Student: The target is an alpha/beta hydrolase from Bacillaceae: MRIEKYKVETPKGTLQYNISGNGKPNIVLINGGSGPIEGWMKILPAISESSSVFSYNRFGVAGSDKPKESQDGFNIVNTLREALTSVGFKPPFLLAGHS

The starting antibody Fv, numbered sequentially along each chain, is: VH: DVQLQESGPSLVKPSQTLSLTCSVTGDSFRPQARSWIRKFPGNRLEYMGYVTYGGRTTYNPSLKSRISITRDTSKNQYYLDLNSVTTEDTATYYCANANLDYWGQGTLVTVSA VL: DIVLTQSPATLSVTPGNSVSLSCRASQSVEDYLHWYQQKSHESPRLLIKYASTRASGIPSRFRGRGRGTRFRLSINSVETEDFGMYFCQQDYGDFDTFGGGTKLEIK

Predicted complex (target, then binder):
């Protein structure tokens, strides 16, 4: 299965992302470490049937830019918020993650 | 720096379709969602909707039956069509980034017989 | 719809004095509240994002605060280029809305 990927510019660099589905709630998938978008392939069809689902490659992963600063929690959250806003993916969010 | 430029007719007759183009330059071909906003006489702003780079749209419910927002990624252009206009659609129309951090210059469209 | 109510509708101020503008949301928008300036014959210009973060290039005399339903924009020592319209905008939930604006004019 191929997942279409797009890019969004943030103040800290360009991130690669996917949005699947067009329902509610808006779900944000949080990759742990160096996990790419494709790590969600098995669940994405099911959850996107009734929800909108955003997933992305963190800096240093796949087609996203290399990080220009440390990737602490504050920097990661701020970058993610900028990306979500720039692509029109609005709160409230359900967050789901793995490590 | 990104530059957004609205273009299209400045006068549209009632019942016709208002069609505008937003041309984006200086963006280094980076995909983003783009929004359309209008300002009525009397300084009231109304968010109209947006389209993502992938073509997904969200529209203001008050306009949903009349509005279409599309894009041509090869030209980095974004389009607004508003059907069945009335004089109440007279406004200055802006395109902007979806996070509204940068706006075009705006174009005044008058709807009049 | 999330309604944003701005007050006052008009503020008259002598340059050098400070002002505070209010924006109230009909329901919580967390910190998804942004402030814009629009001068005559210009496009809106982003001043403050996420309630309190100044946009790039915005002078430090502009300060935002608030969370939830009540927000303020302060302008310390108003300069002559600051006169114009000020709008709040929220992007929480299904679609954006704007406040009705506050006109800042010379006293």
């Amino acid at each position: 299965m191929r997942i279409e990927k797009y890019k969004v510019e943030t103040p800290k660099g360009t991130l690669q992302y996917n949005i699947s589905g067009n329902g509610k709630p808006n779900i944000v998938l949080i990759n742990g470490g160096s996990g790419p978008i494709e790590g969600w392939m098995k669940i994405l069809p099911a959850i996107s049937e009734s929800s909108s689902v955003f997933s992305y490659n963190r800096f240093g992963v796949a087609g996203s830019d290399k990080p220009k600063e440390s990737q602490d929690g504050f920097n990661i959250v701020n970058t993610l918020r900028e990306a979500l806003t720039s692509v029109g993916f609005k709160p409230p969010f359900l967050l789901a993650g793995h490590s | 720096d990104v530059q957004l430029q609205e273009s299209g007719p400045s006068l549209v007759k009632p019942s016709q379709t208002l069609s505008l183009t937003c041309s984006v330059t200086g963006d280094s071909f980076r995909p983003q969602a783009r929004s359309w906003i209008r300002k009525f006489p009397g300084n009231r702003l109304e968010y109209m909707g947006y389209v993502t780079y992938g073509g997904r749209t969200t529209y203001n419910p008050s306009l949903k039956s009349r509005i279409s927002i599309t894009r041509d990624t090869s030209k980095n252009q974004y389009y607004l069509d508003l059907n069945s206009v009335t004089t109440e659609d007279t406004a200055t129309y802006y395109c902007a980034n979806a996070n509204l951090d940068y706006w075009g210059q705006g174009t005044l469209v008058t709807v009049s017989a | 719809d999330i309604v944003l109510t701005q007050s006052p509708a008009t503020l008259s101020v002598t340059p050098g004095n400070s002002v505070s503008l209010s924006c109230r949301a009909s329901q919580s928008v967390e910190d998804y509240l942004h402030w814009y300036q629009q001068k005559s014959h210009e496009s809106p210009r982003l001043l403050i994002k996420y309630a309190s973060t100044r946009a790039s290039g915005i002078p430090s005399r502009f300060r935002g605060r608030g969370r939830g339903t009540r927000f303020r924009l302060s302008i310390n020592s108003v300069e002559t280029e600051d006169f114009g319209m000020y709008f709040c905008q929220q992007d929480y939930g299904d679609f954006d809305t704007f406040g009705g604006g506050t006109k800042l004019e010379i006293k």

Tutor: All structures and effects on binding here are computed predictions, not measurements.

Student: What does VL p.Tyr92Glu + p.Asp94Glu do?

Tutor: In CDR-L3, Tyr92 rests against target Pro91 and Pro92, and Asp94 forms a salt bridge with target Lys24. Predicted binding is greatly reduced relative to the starting design, our reference. No reliable pose emerges, but glutamate probably replaces a ring poorly against prolines.

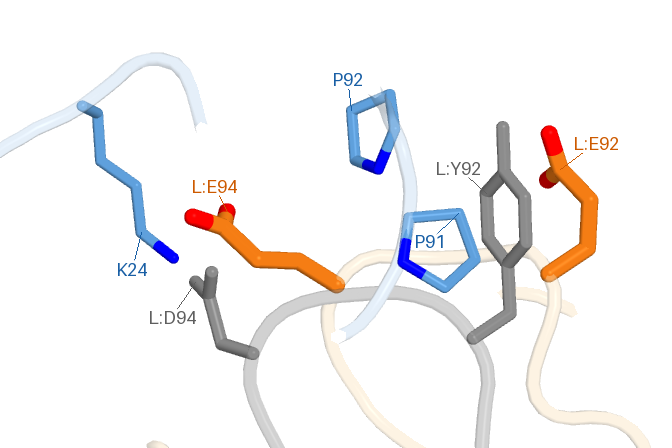
VL p.Tyr92Glu + p.Asp94Glu, with old side chains gray, new ones orange, and target Lys24, Pro91 and Pro92 blue. The close-ups each come from a single predicted structure, whose polar contacts are dashed; only those that persist from model to model count as bonds in the text.

Student: And VH p.Asp27Asn + p.Thr52Val with VL p.Gly93Asp + p.Asp94Tyr?

Tutor: VH Asp27 has no steady partner, and VH Thr52 grazes target Val87. VL Gly93 shares a backbone hydrogen bond with target Pro91, beside the VL Asp94 bridge. This mutant has reduced predicted binding. Its placement is uncertain, though losing the charge facing target Lys24 may contribute.

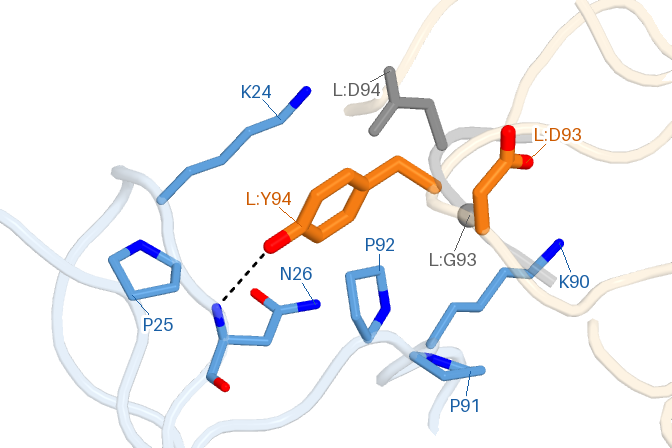
VL p.Gly93Asp + p.Asp94Tyr near target Lys24 and Pro91.

Student: What about VH p.Pro31Asn + p.Gln32His?

Tutor: In CDR-H1, Pro31 lies against target Lys7, while Gln32 brushes target Glu9. Predicted binding is improved, and this becomes the reference. VH Asn31 adds a hydrogen bond to the target's Lys7 backbone, which proline could not donate, and VH His32 contacts target Val8 and Ser86. Either change could be responsible.

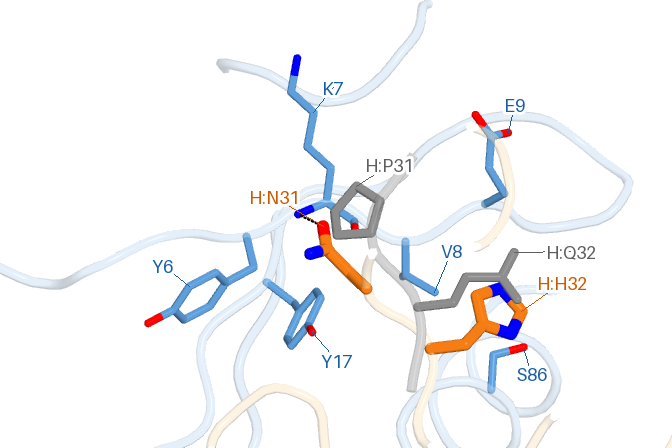
VH p.Pro31Asn + p.Gln32His near target Lys7, Val8 and Ser86.

Student: How does VL p.Asp94Leu + p.Asp96Asn fare?

Tutor: These aspartates pair with target Lys24 and Lys90, respectively. Predicted binding is sharply reduced. There is no dependable pose, but neutral side chains cannot keep either salt bridge, a likely cause.

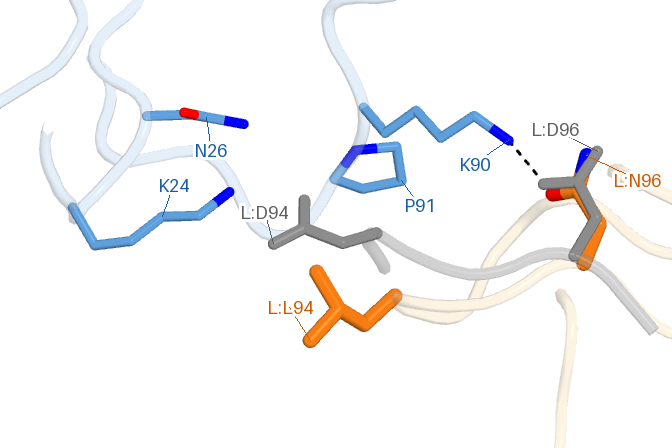
VL p.Asp94Leu + p.Asp96Asn near target Lys24 and Lys90.

Student: And VH p.His32Arg + p.Ala98Gly with VL p.Val29Ile + p.Gly93Asn?

Tutor: VH His32 contacts target Val8 and Ser86, and VH Ala98 skims target Thr85, Ser86 and Gly88. VL Val29 has no stable contact, while VL Gly93 bonds to target Pro91. Here predicted binding is reduced. VH Arg32 trades packing for a hydrogen bond to target Ser86, and VL Asn93 loses the backbone bond. Either loss may matter.

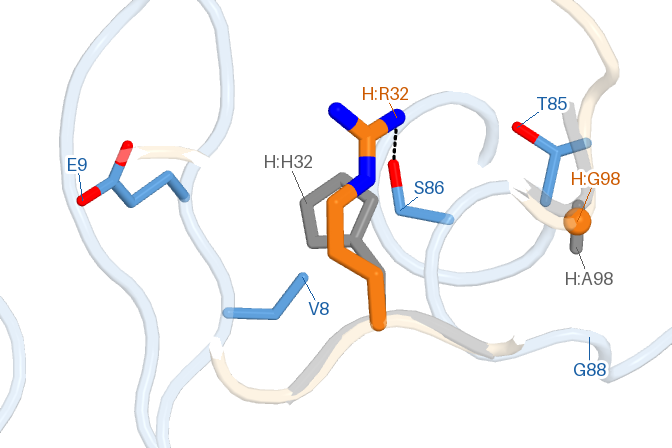
VH p.His32Arg + p.Ala98Gly near target Val8, Thr85 and Ser86.

Student: What of VH p.His32Arg + p.Arg56Lys + p.Thr57Ile with VL p.Gly93Asn?

Tutor: VH His32 and VL Gly93 start as before. In CDR-H2, Arg56 hydrogen-bonds to target Ser52, and Thr57 has no steady partner. Predicted binding is again reduced. VH Lys56 keeps its bond but nears target Lys24, possibly causing repulsion, while VH Arg32 and VL Asn93 make only glancing contact.

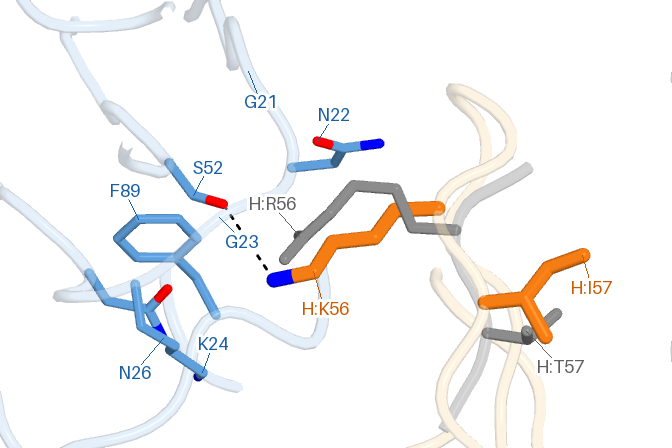
VH p.Arg56Lys + p.Thr57Ile near target Lys24 and Ser52.

Student: And VH p.Asn31Val with VL p.Asp31Val + p.Tyr50Glu?

Tutor: VH Asn31 bonds to target Lys7, and VL Asp31 pairs with target Arg81. VL Tyr50 lies against target Arg81 and Thr85, hydrogen-bonding to the latter. The result is greatly reduced predicted binding. No trustworthy pose shows why, though valine side chains can supply neither hydrogen bonds nor charge.

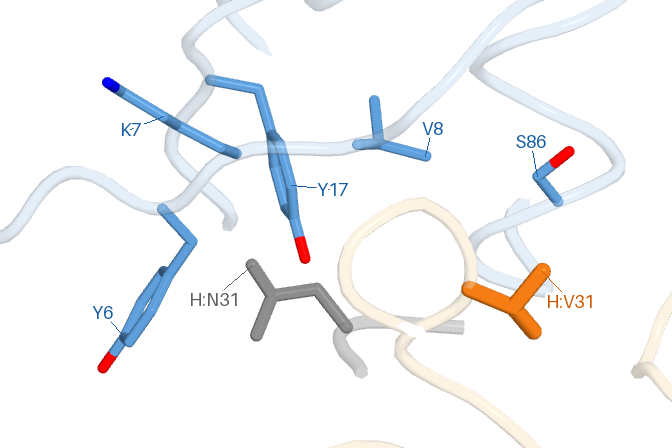
VH p.Asn31Val, laid onto the reference's pose, near target Lys7 and Val8.

Student: What happens with VH p.Arg30Lys + p.Gly54Tyr + p.Thr58Tyr?

Tutor: None of the three steadily touches the target in the reference. Predicted binding is greatly improved, making this the new reference. VH Tyr54 now sits against target Tyr6, Tyr17 and Ile19, and VH Asn31 shifts its hydrogen bonding to target Glu9. VH Lys30 only grazes that glutamate, and VH Tyr58 finds no steady partner. Covering a hydrophobic patch with a ring is a plausible explanation, though the changes came together.

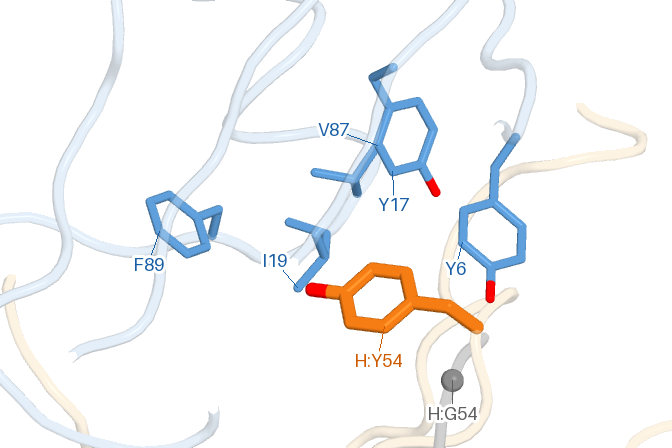
VH p.Gly54Tyr near target Tyr6, Tyr17 and Ile19.

Student: And VH p.Ala33Gly with VL p.Asp91Leu?

Tutor: VH Ala33 shares a backbone hydrogen bond with target Ser86 and contacts target Val87. VL Asp91 skims target Thr85, Lys90 and Pro91. Predicted binding is reduced. VL Leu91 touches just as lightly, while VH Gly33 loses both interactions, perhaps because glycine lacks the methyl group and loosens the loop.

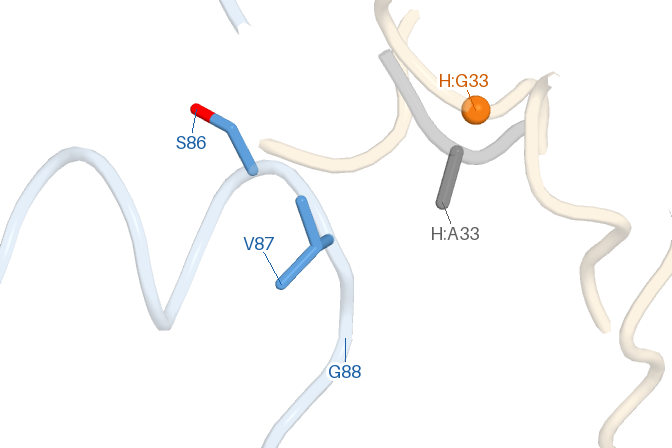
VH p.Ala33Gly near target Ser86 and Val87.

Student: How about VH p.Asp27Leu + p.Asn31Gln with VL p.Gly93Ser + p.Asp94Ser?

Tutor: VH Asp27 brushes target Glu9, to which VH Asn31 hydrogen-bonds. VL Gly93 and Asp94 hold target Pro91 and Lys24. Predicted binding is strongly reduced. Without a credible pose, I can only suspect the lost salt bridge and the longer amide at VH position 31.

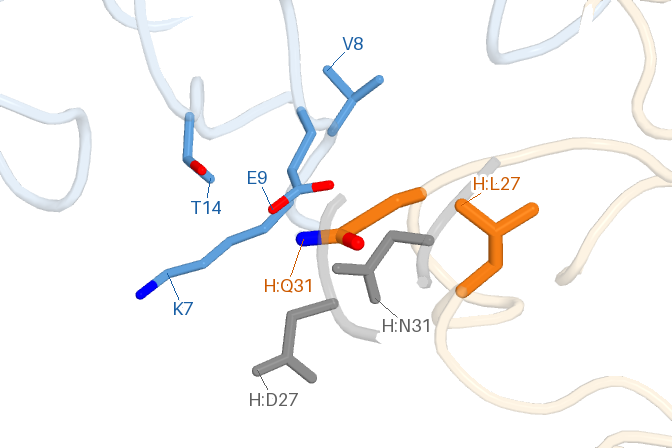
VH p.Asp27Leu + p.Asn31Gln near target Lys7 and Glu9.

Student: And VH p.Ala33Pro + p.Tyr53Gly + p.Tyr54Trp?

Tutor: VH Ala33 bonds to target Ser86, VH Tyr53 contacts target Tyr6, and VH Tyr54 covers the hydrophobic patch. This mutant shows greatly reduced predicted binding. VH Trp54 still covers the patch, but VH Pro33, lacking an amide hydrogen, loses the backbone bond. VH Gly53 loses contact, and VH Asn31 no longer bonds to target Glu9. These losses probably add up.

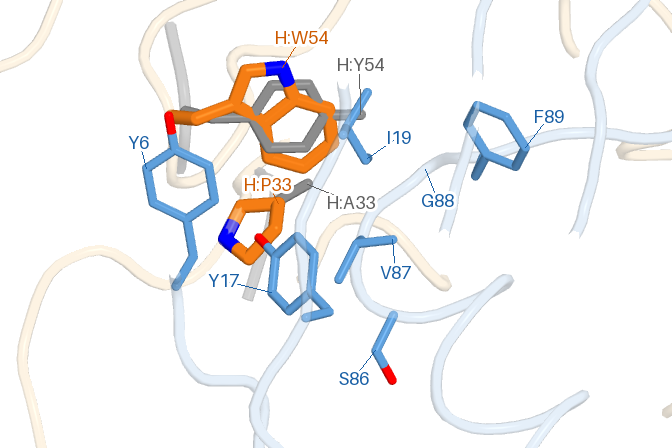
VH p.Ala33Pro + p.Tyr54Trp near target Tyr6, Tyr17, Ile19 and Ser86.

Student: What does VH p.Ser28Asn + p.Phe29Trp + p.Tyr54Leu do?

Tutor: VH Ser28 and Phe29 lightly touch target Glu9, with VH Tyr54 on the patch. Predicted binding is reduced. VH Asn28 settles against target Glu9, but VH Asn31 loses its bonds there. VH Leu54 reaches only target Tyr6, suggesting leucine is too small to span the patch.

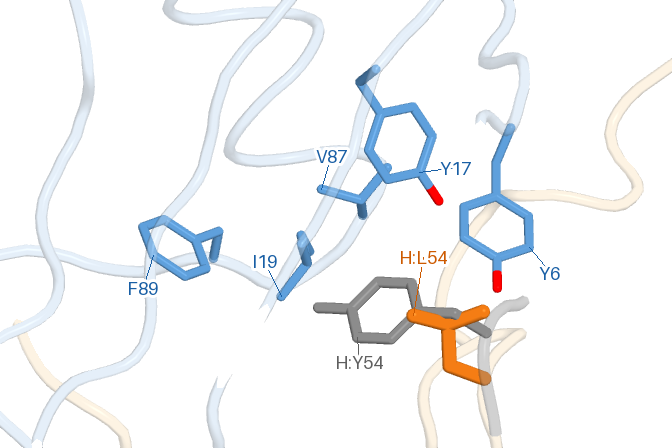
VH p.Tyr54Leu near target Tyr6, Tyr17 and Ile19.

Student: And VH p.His32Gln + p.Tyr54Leu?

Tutor: VH His32 contacts target Glu9 and Ser86, bonding to the glutamate's backbone, and VH Tyr54 spans the patch. Predicted binding is sharply reduced. VH Leu54 again reaches only target Tyr6, and VH Gln32 and Asn31 both let go of target Glu9. Losing the histidine may explain the steeper fall.

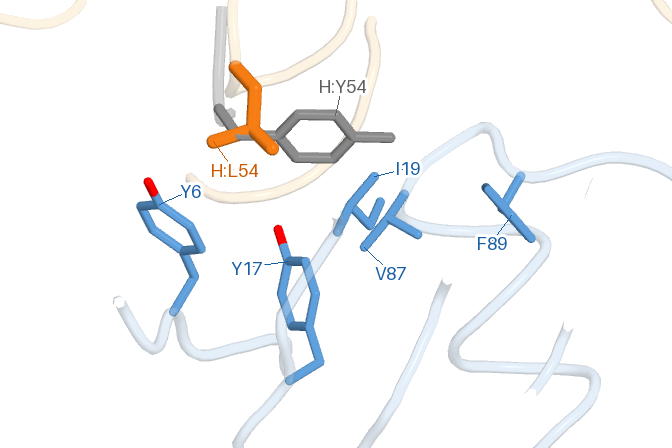
VH p.Tyr54Leu beside target Tyr6, Tyr17, Ile19 and Val87.

Student: What about VH p.Arg34Tyr + p.Tyr53Ala with VL p.Tyr92Ser + p.Gly93Asn?

Tutor: VH Arg34 has no steady partner, and VH Tyr53 contacts target Tyr6. VL Tyr92 rests on target Pro91 and Pro92, and VL Gly93 bonds to the former. Predicted binding is improved, so all four changes enter the reference. VH Ala53 gains packing and a backbone hydrogen bond with target Val87, which VH Tyr54 now also reaches. VH Tyr34 makes no steady contact, and both VL contacts fade. Perhaps the smaller alanine lets CDR-H2 settle closer, outweighing those losses.

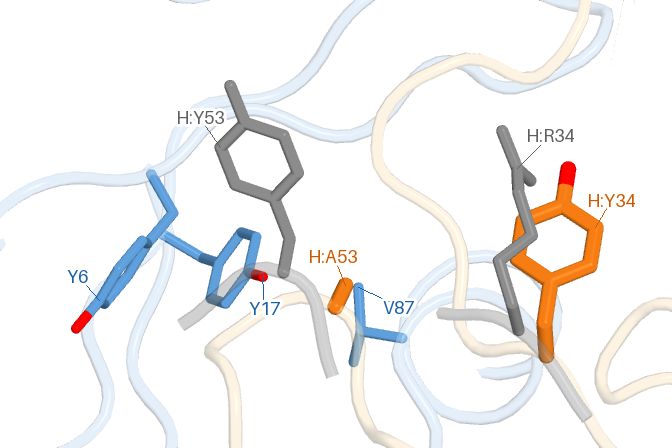
VH p.Arg34Tyr + p.Tyr53Ala near target Tyr6, Tyr17 and Val87.

Student: And VH p.Ala53Ser + p.Tyr54Gly with VL p.Tyr32Ser + p.Asp91Glu?

Tutor: VH Ala53 and Tyr54 hold target Val87 and the patch. VL Tyr32 leans on target Pro91, which VL Asp91 grazes. Predicted binding is greatly reduced. The pose is unresolved, but removing two rings probably sacrifices much packing.

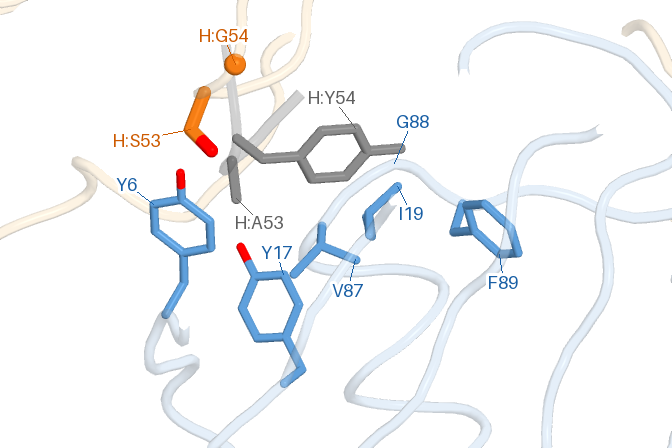
VH p.Ala53Ser + p.Tyr54Gly near target Tyr6, Tyr17, Ile19 and Val87.

Student: How does VH p.Ser28Asp + p.Lys30Ser with VL p.Asp31Asn + p.Tyr50Arg fare?

Tutor: VH Lys30 contacts target Glu9, which VH Ser28 brushes. VL Asp31 and Tyr50 engage target Arg81, and the tyrosine bonds to target Thr85. Predicted binding is essentially unchanged, and the reference stays. VH Ser30 and VL Asn31 lose contact, while VL Arg50 lies against target Arg81 despite their like charges. The contacts do not explain this tolerance.

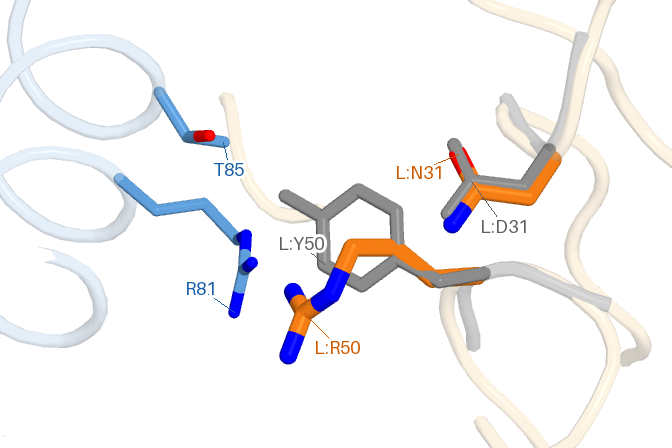
VL p.Asp31Asn + p.Tyr50Arg near target Arg81 and Thr85.

Student: And VH p.Phe29Lys + p.Tyr50Glu?

Tutor: VH Phe29 skims target Glu9. VH Tyr50 contacts target Gly88 and Lys90, bonding to the glycine's backbone. The mutant has reduced predicted binding. VH Glu50 gains a salt bridge with target Lys90, apparently too little to offset losing target Gly88 and several CDR-H1 contacts with target Glu9.

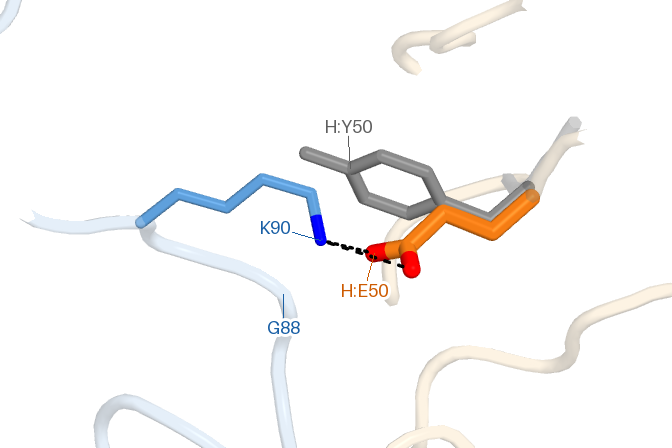
VH p.Tyr50Glu near target Gly88 and Lys90.

Student: Which design is best overall?

Tutor: The current reference, whose predicted binding is greatly improved over the start. It carries VH p.Arg30Lys + p.Pro31Asn + p.Gln32His + p.Arg34Tyr + p.Tyr53Ala + p.Gly54Tyr + p.Thr58Tyr and VL p.Tyr92Ser + p.Gly93Asn.

Its sequence is: VH: DVQLQESGPSLVKPSQTLSLTCSVTGDSFKNHAYSWIRKFPGNRLEYMGYVTAYGRTYYNPSLKSRISITRDTSKNQYYLDLNSVTTEDTATYYCANANLDYWGQGTLVTVSA VL: DIVLTQSPATLSVTPGNSVSLSCRASQSVEDYLHWYQQKSHESPRLLIKYASTRASGIPSRFRGRGRGTRFRLSINSVETEDFGMYFCQQDSNDFDTFGGGTKLEIK

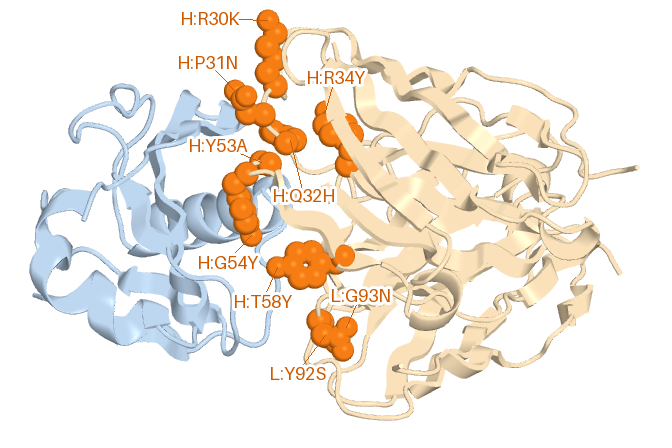
The final complex, with the target pale blue, the binder pale orange and side chains differing from the start as orange spheres.

Student: What does this target want from a binder?

Tutor: The predictions favor an aromatic ring at VH position 54 across target Tyr6, Tyr17 and Ile19, with small alanines at VH 33 and 53 making backbone bonds to target Ser86 and Val87. They also favor hydrogen bonds from VH Asn31 and His32 to target Glu9, VH Tyr50 against target Gly88, and acidic VL Asp94 and Asp96 facing target Lys24 and Lys90. Contacts around target Arg81 look more negotiable.

Because the changes came in groups, each preference is an inference. On that basis, the predictions favor avoiding leucine or glycine at VH 54, glycine or proline at VH 33, arginine or glutamine at VH 32, and loss of those two CDR-L3 charges.